Mutations in a minibinder against a Kyrpidia diphosphokinase

The target was 2-amino-4-hydroxy-6-hydroxymethyldihydropteridine diphosphokinase from Kyrpidia.

Target sequence: MHDVYLGLGANLGDRETCLRQAVTGLQRGLEPIRMKLSSLYETDPVGVEHQPLFLNACLFLRTAAPLQVVHQVARDTETRLGRTRTIRWGPRTIDIDILLFDNLVVNTPELQIPHPRMHDRIFVMVPMAELAPELRHPVLGQTMAEIAEQARKKGGIRRWKIGWEGEYAPFEN

Starting minibinder sequence: MTEKEKIEEAAEVIRMQYKWFKRFLESVKLENHPEGQKLLKKVEKIYEKFIKEGISDKKEIEKVLKFLEEMFQKLFNLALKNS

Predicted complex (target, then binder):
Amino acid sequence: MHDVYLGLGANLGDRETCLRQAVTGLQRGLEPIRMKLSSLYETDPVGVEHQPLFLNACLFLRTAAPLQVVHQVARDTETRLGRTRTIRWGPRTIDIDILLFDNLVVNTPELQIPHPRMHDRIFVMVPMAELAPELRHPVLGQTMAEIAEQARKKGGIRRWKIGWEGEYAPFEN
Amino acid sequence: MTEKEKIEEAAEVIRMQYKWFKRFLESVKLENHPEGQKLLKKVEKIYEKFIKEGISDKKEIEKVLKFLEEMFQKLFNLALKNS
């Protein structure tokens, strides 16, 4: 079994519905035995001026799926939900990033775990600190809570919705 | 967790790995590719052995899981080469 943390983001159209569809797609594709979702956070955009604000959340999954399958299911889910790559840092239907996979460190051109910029991203670290405050980053050695404390100094994040995660209770056997 | 429960959990993981290997092969559209078929045959061979003989101890479980992990990595690399 593997413990997987994923970052989810959307800033185009009905952002919450898109994020819910992403969670559903990941649940169906990875068949987790446990799943936990952070609150929704609203964050200011980076890069392209005047784009819509992002909604972000982090998702925990406990699954037997190998890393390569998690990667493929994440990419397939983005494609099904209409992700385009026409503008760098522009509006996105959905973004699904693998943040952590157990304590693995992988650094290939195709796949980088831990996500190489997660520690600098307030829209990742704030929800991660909610999900797993005591979890240590396998390279930095700091906890999610400690890293999030530094990231919060930048501002530009606010909790948008609490309790939306109650729809995704883990399977009972 | 009892020894029996650990073996049963590991057996379910192996069944799920076999299922996901087939899904992954199809999702990257290599189910008819000669190298994809070679990987599938290796995975099928170890899975058939597992079904016939079962799992007797922790070392055997670890060997099967390590082999399957290698097969997933080889399929991932093949998919990149053919993308």

All structures and binding effects reported here, however plausible, were computed rather than measured.

The first design carried F72Y in the binder's third helix, where Phe72 had rested against target Pro66 and Val69. Grafting it onto the starting design loosened the predicted grip on the target. The variant could not be placed reliably, possibly because the added hydroxyl was poorly accommodated against these nonpolar side chains.

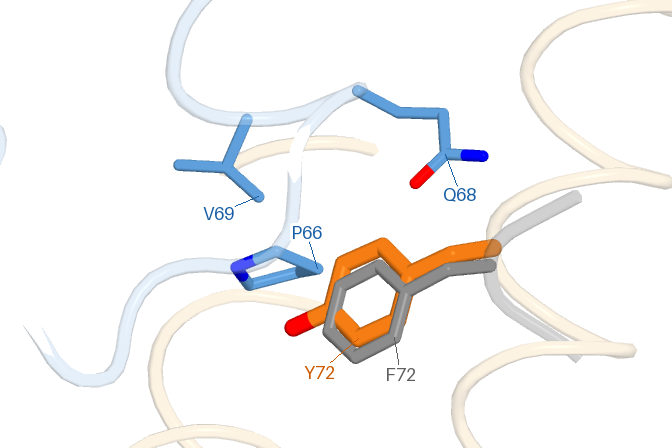
F72Y is shown near target Pro66, Gln68 and Val69, with the old side chain gray, the new one orange and target residues blue. Each close-up shows one of several predicted models, with close polar atoms joined by dashes; the text follows the consensus of the predictions, so the two can differ.

Q73E changed the neighboring binder residue, Gln73, which had formed a hydrogen bond with target Gln68. The variant was predicted to bind about as strongly as the starting design, which was retained. Glu73 only grazed Gln68, suggesting that the hydrogen bond had contributed little.

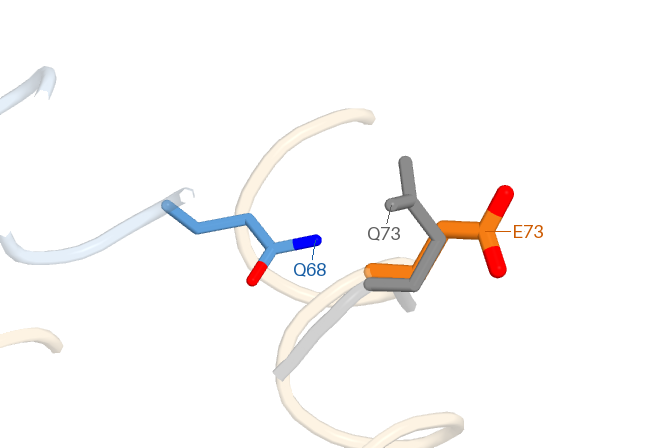
Q73E is shown beside target Gln68.

F76E replaced binder Phe76, which had lain against target Gln68, His71 and Glu110. In the predictions, this mutant looked like a large step backward. No dependable bound structure emerged. Glutamate removed a broad aromatic surface and probably brought a negative charge close to that of Glu110.

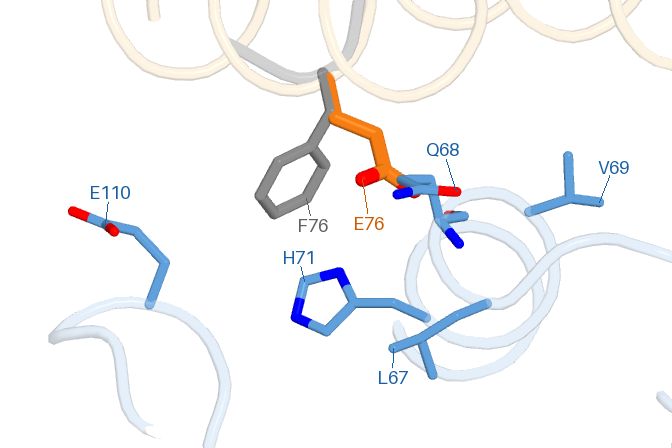
F76E is overlaid on the earlier design's pose near target Gln68, His71 and Glu110.

F24M/F72R altered two binder helices. Phe24, in the first, had contacted target Gln68, Val69 and Gln72, while Phe72 had covered target Pro66 and Val69. Compared with the starting design, its computed binding was judged far worse. Its position on the target was uncertain. Losing both rings around Val69 and adding a charge there could explain this, although the mutations' effects could not be separated.

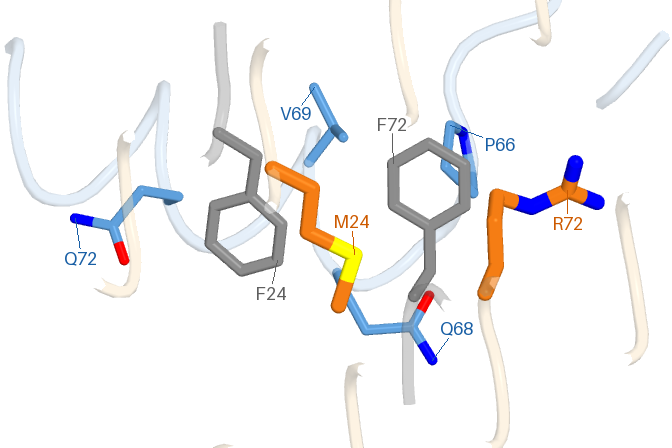
F24M/F72R is shown with target Pro66, Gln68, Val69 and Gln72.

E12Y replaced Glu12, a residue in the binder's first helix that had made no consistent contact with the target. Its predicted effect on binding was strongly favorable. Tyr12 settled against target Met1 and Ile33. Binder Glu9 and Val13 also reached Met1, and binder Met16 met target Glu31, although binder Phe24 lost contact with target Val69. The ring probably extended the interface over a hydrophobic patch that glutamate had left unused. This became the best design so far, and E12Y was carried forward.

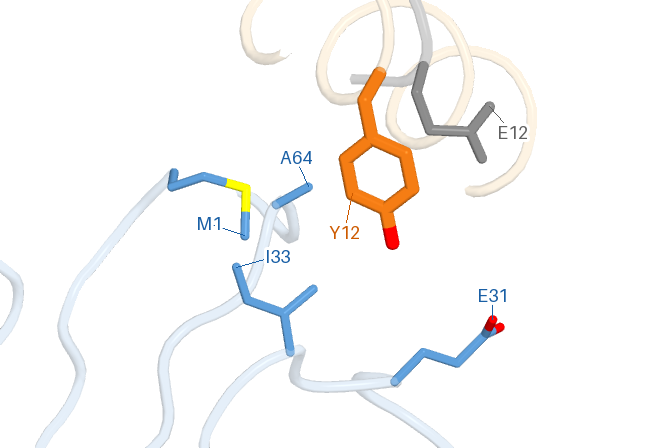
E12Y is shown with target Met1, Glu31, Ile33 and Ala64.

K19L put leucine in place of Lys19, which had formed a salt bridge from the binder's first helix to target Glu31. The variant was expected to bind less tightly than the best design so far. Leu19 found no lasting partner, and binder Met16 also lost its contact with Glu31. A positive charge therefore appeared useful opposite this acidic loop residue.

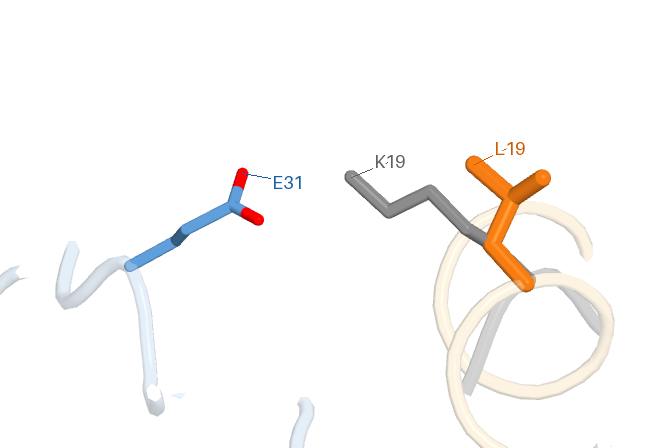
K19L is shown beside target Glu31.

W20V changed the adjacent binder residue. Trp20 had packed against target Leu30, Ala64, Ala65 and Val69 and formed a hydrogen bond to the backbone of target Gly29. Introducing the mutation into the best design so far greatly weakened its modelled hold. No reliable binding mode was found. Valine was probably too short to span the nonpolar surface that the ring had covered.

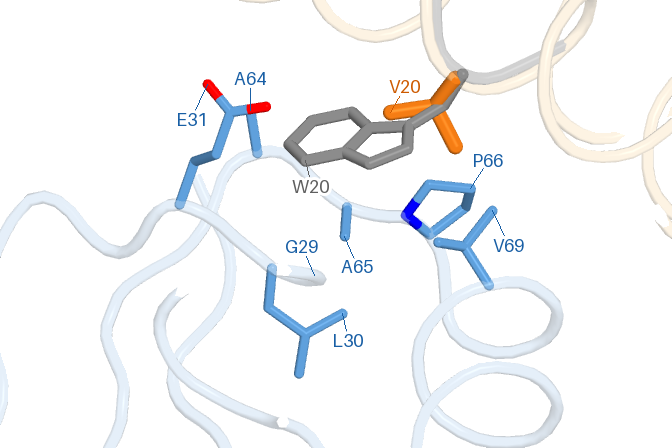
W20V is overlaid on the earlier design's pose near target Gly29, Leu30, Ala64, Ala65 and Val69.

Y12F removed the hydroxyl from binder Tyr12, which had touched target Met1 and Ile33. According to the predictions, the variant probably bound less strongly than the best design so far. Phe12 kept the contact with Met1 but not with Ile33, while binder Ser27 gained a hydrogen bond to target Asp76. No hydrogen bond to the target had been seen for Tyr12, so its hydroxyl may have helped by extending or positioning the side chain.

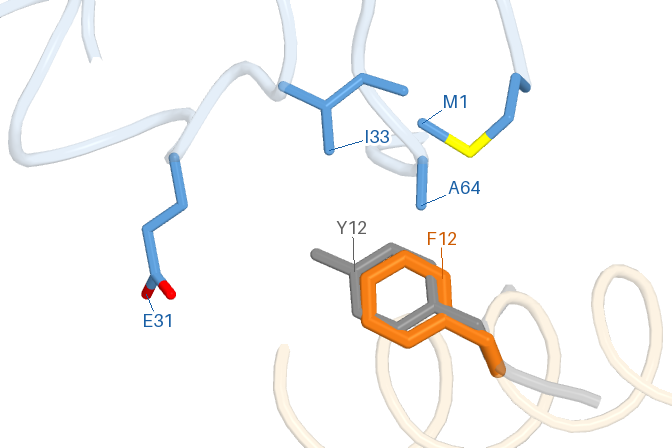
Y12F is shown with target Met1, Glu31, Ile33 and Ala64.

M16N replaced Met16 in the binder's first helix, which had leaned on target Glu31 and Ala64. The mutant looked like a step down in predicted binding from the best design so far. Asn16 scarcely reached Ala64, and binder Tyr12 lost target Ile33. Binder Trp20 exchanged its hydrogen bond to target Gly29 and its contact with Ala64 for packing against target Gly29, Glu31 and Pro66. The shorter, polar side chain may have left a gap that unsettled its neighbors.

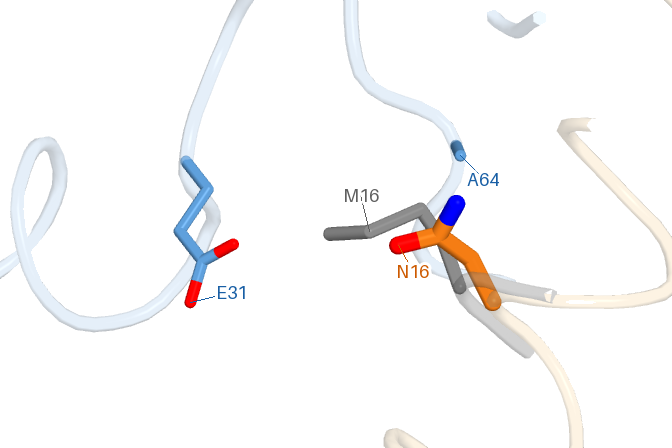
M16N is shown with target Glu31 and Ala64.

Q17R/K19E changed two residues in the same helix. Binder Gln17 had touched target Pro66 and formed a hydrogen bond to the backbone of target Ala64, while binder Lys19 had paired with target Glu31. Against the best design so far, modelled binding was judged much worse. Arg17 kept the backbone bond and added one to target His2, but Glu19 made no stable contact. Binder Tyr12 and Met16 lost target Ile33 and Glu31, respectively, while binder Val28 gained target Gln72. Repulsion between Glu19 and Glu31 was a likely contributor, consistent with K19L, though a cost from Arg17 could not be excluded.

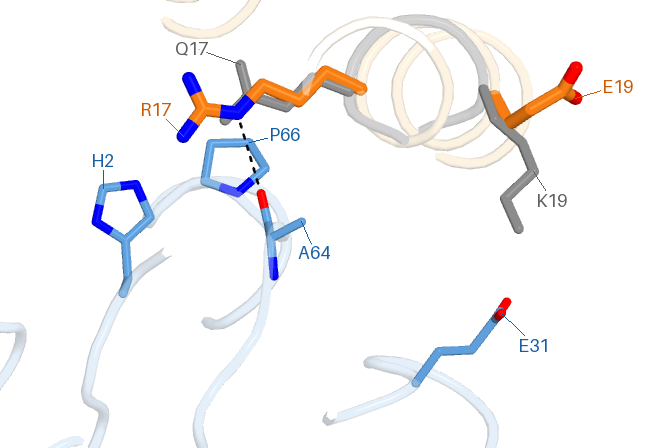
Q17R/K19E is shown with target His2, Glu31, Ala64 and Pro66.

M16F introduced a ring where binder Met16 had contacted target Glu31 and Ala64. Relative to the best design so far, the computed effect on binding was strongly unfavorable. The complex could not be modelled with confidence. Together with M16N, this suggested that the site needed nonpolar reach but could not accommodate a wide, rigid ring.

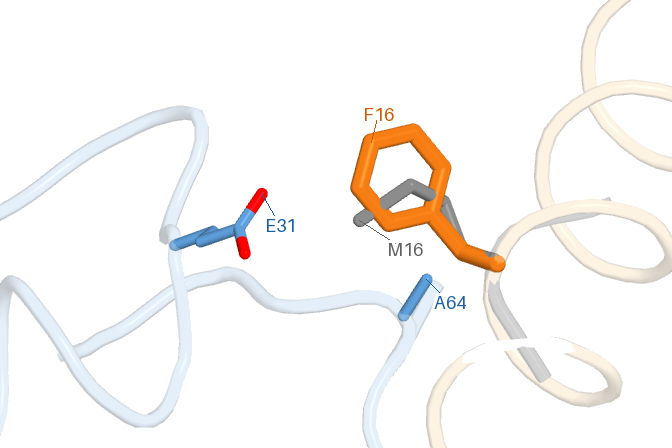
M16F is shown with target Glu31 and Ala64.

S27T/F76W combined mutations in the binder's first and third helices. Ser27 had only brushed target Gln72, and Phe76 had contacted target Gln68, His71 and Glu110. The variant was expected to bind more tightly than the best design so far. Thr27 packed against Gln72 and Trp76 against Gln68 and His71, while binder Trp20 lost its hydrogen bond to target Gly29. The extra methyl group, the larger ring or both may have improved the fit, but neither was tested alone. Both mutations were carried forward.

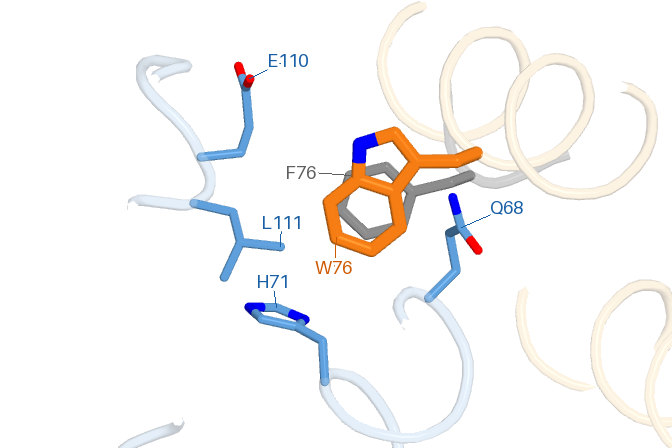
The F76W mutation is shown with target Gln68, His71, Glu110 and Leu111.

F72S placed serine where binder Phe72 had covered target Pro66 and Val69. Grafting it onto the best design so far sharply loosened the predicted grip. The variant had no well-defined placement on the target. As with tyrosine, a hydroxyl probably suited this nonpolar patch poorly, and serine also gave up the packing surface of the ring.

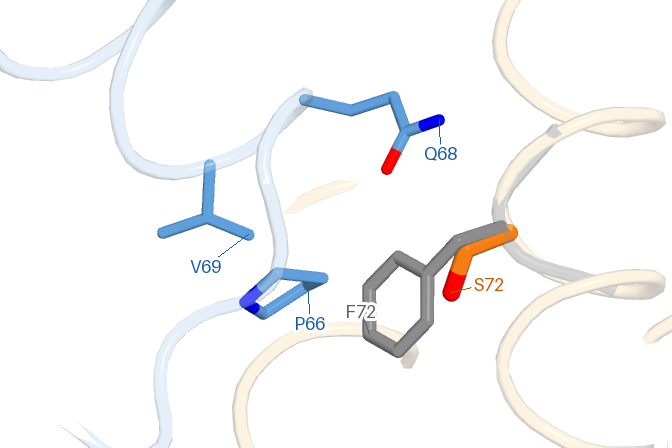
F72S is overlaid on the earlier design's pose near target Pro66, Gln68 and Val69.

W20F replaced binder Trp20, which in the best design so far had touched target Leu30, Glu31, Ala65, Pro66 and Val69. The variant was predicted to bind more strongly. Phe20 sat against target Leu30, Ala64, Ala65 and Val69, and binder Arg23 gained a hydrogen bond to the backbone of target Gly29. Given the result with valine, the site appeared to need a substantial hydrophobic group, with phenylalanine fitting more neatly than tryptophan. W20F was carried forward.

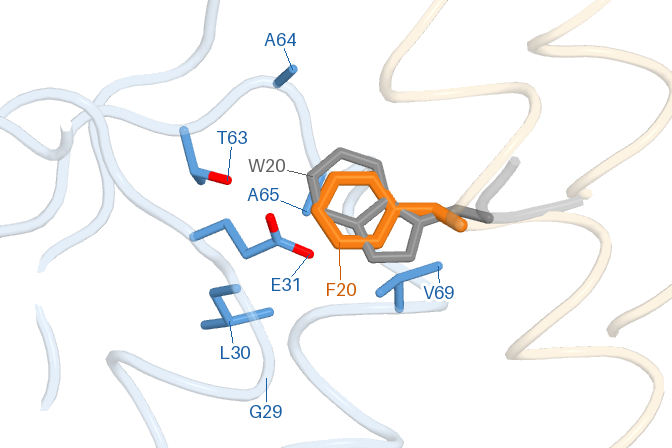
W20F is shown with target Gly29, Leu30, Ala64, Ala65 and Val69.

R23T replaced binder Arg23, which had made that backbone hydrogen bond as well as a salt bridge with target Glu31. In predicted binding, the mutant looked essentially level with the best design so far, and it was not adopted. Thr23 had no persistent contact with the target. The arginine's interactions may have barely repaid the cost of desolvating and ordering it, particularly with binder Lys19 already paired with Glu31.

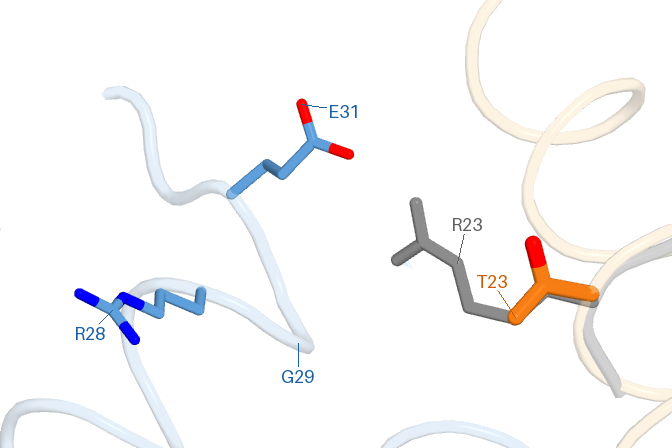
R23T is shown with target Arg28, Gly29 and Glu31.

K19R substituted arginine for binder Lys19, the other salt-bridge partner of target Glu31. Compared with the best design so far, its computed binding was judged about equivalent. Arg19 preserved the bridge, suggesting that the positive charge mattered more than the group carrying it. Lysine was retained.

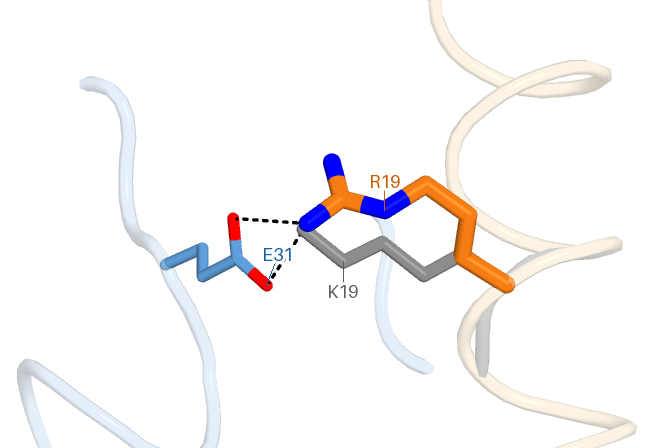
K19R is shown beside target Glu31.

Y12E/F72I changed binder Tyr12, which had contacted target Met1 and Ile33, and binder Phe72, which had contacted target Pro66 and Val69. The variant was expected to bind far less tightly than the best design so far. Glu12 made no regular contact, and Ile72 touched target Pro66 and Gln68 but not Val69. Binder Glu9 and Val13 lost target Met1 and Ala64, respectively, while binder Glu69 gained a hydrogen bond to target His2. Reversing E12Y probably accounted for part of the loss, but the effect of isoleucine alone remained unknown.

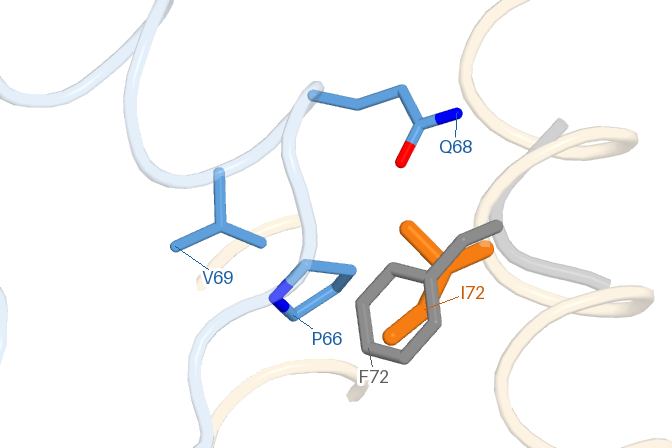
The F72I mutation is shown with target Pro66, Gln68 and Val69.

The best design overall was E12Y/W20F/S27T/F76W. It was predicted to bind far better than the starting design, and its interface was modelled with confidence.

Final sequence: MTEKEKIEEAAYVIRMQYKFFKRFLETVKLENHPEGQKLLKKVEKIYEKFIKEGISDKKEIEKVLKFLEEMFQKLWNLALKNS

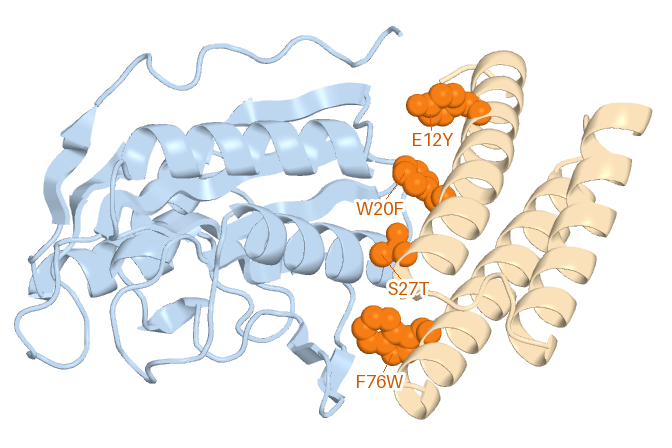
The final complex is shown with the target pale blue, the binder pale orange and the side chains that differ from the start as orange spheres.

Taken together, the predictions favored well-fitted aromatic and nonpolar side chains along the binder's first and third helices. In the first helix, position 12 did best with tyrosine against target Met1 and Ile33. Position 16 suited flexible methionine beside target Glu31 and Ala64, and position 20 preferred phenylalanine against target Leu30, Ala64, Ala65 and Val69. Position 19 called for lysine or arginine opposite target Glu31.

In the third helix, the predictions favored phenylalanine at position 72, over target Pro66 and Val69, and an aromatic residue at position 76, which in the final model touched target Gln68, His71 and Glu110. Tryptophan there was supported only in combination with binder Thr27. Binder Phe24 also lay within the interface, though its contribution was never isolated. The polar contacts of binder Arg23 and Gln73 each appeared dispensable.

The predictions argued against glutamate at binder positions 12 and 76, asparagine or a bulky ring at 16, loss of the positive charge at 19, a small side chain at 20, and polar groups at 72.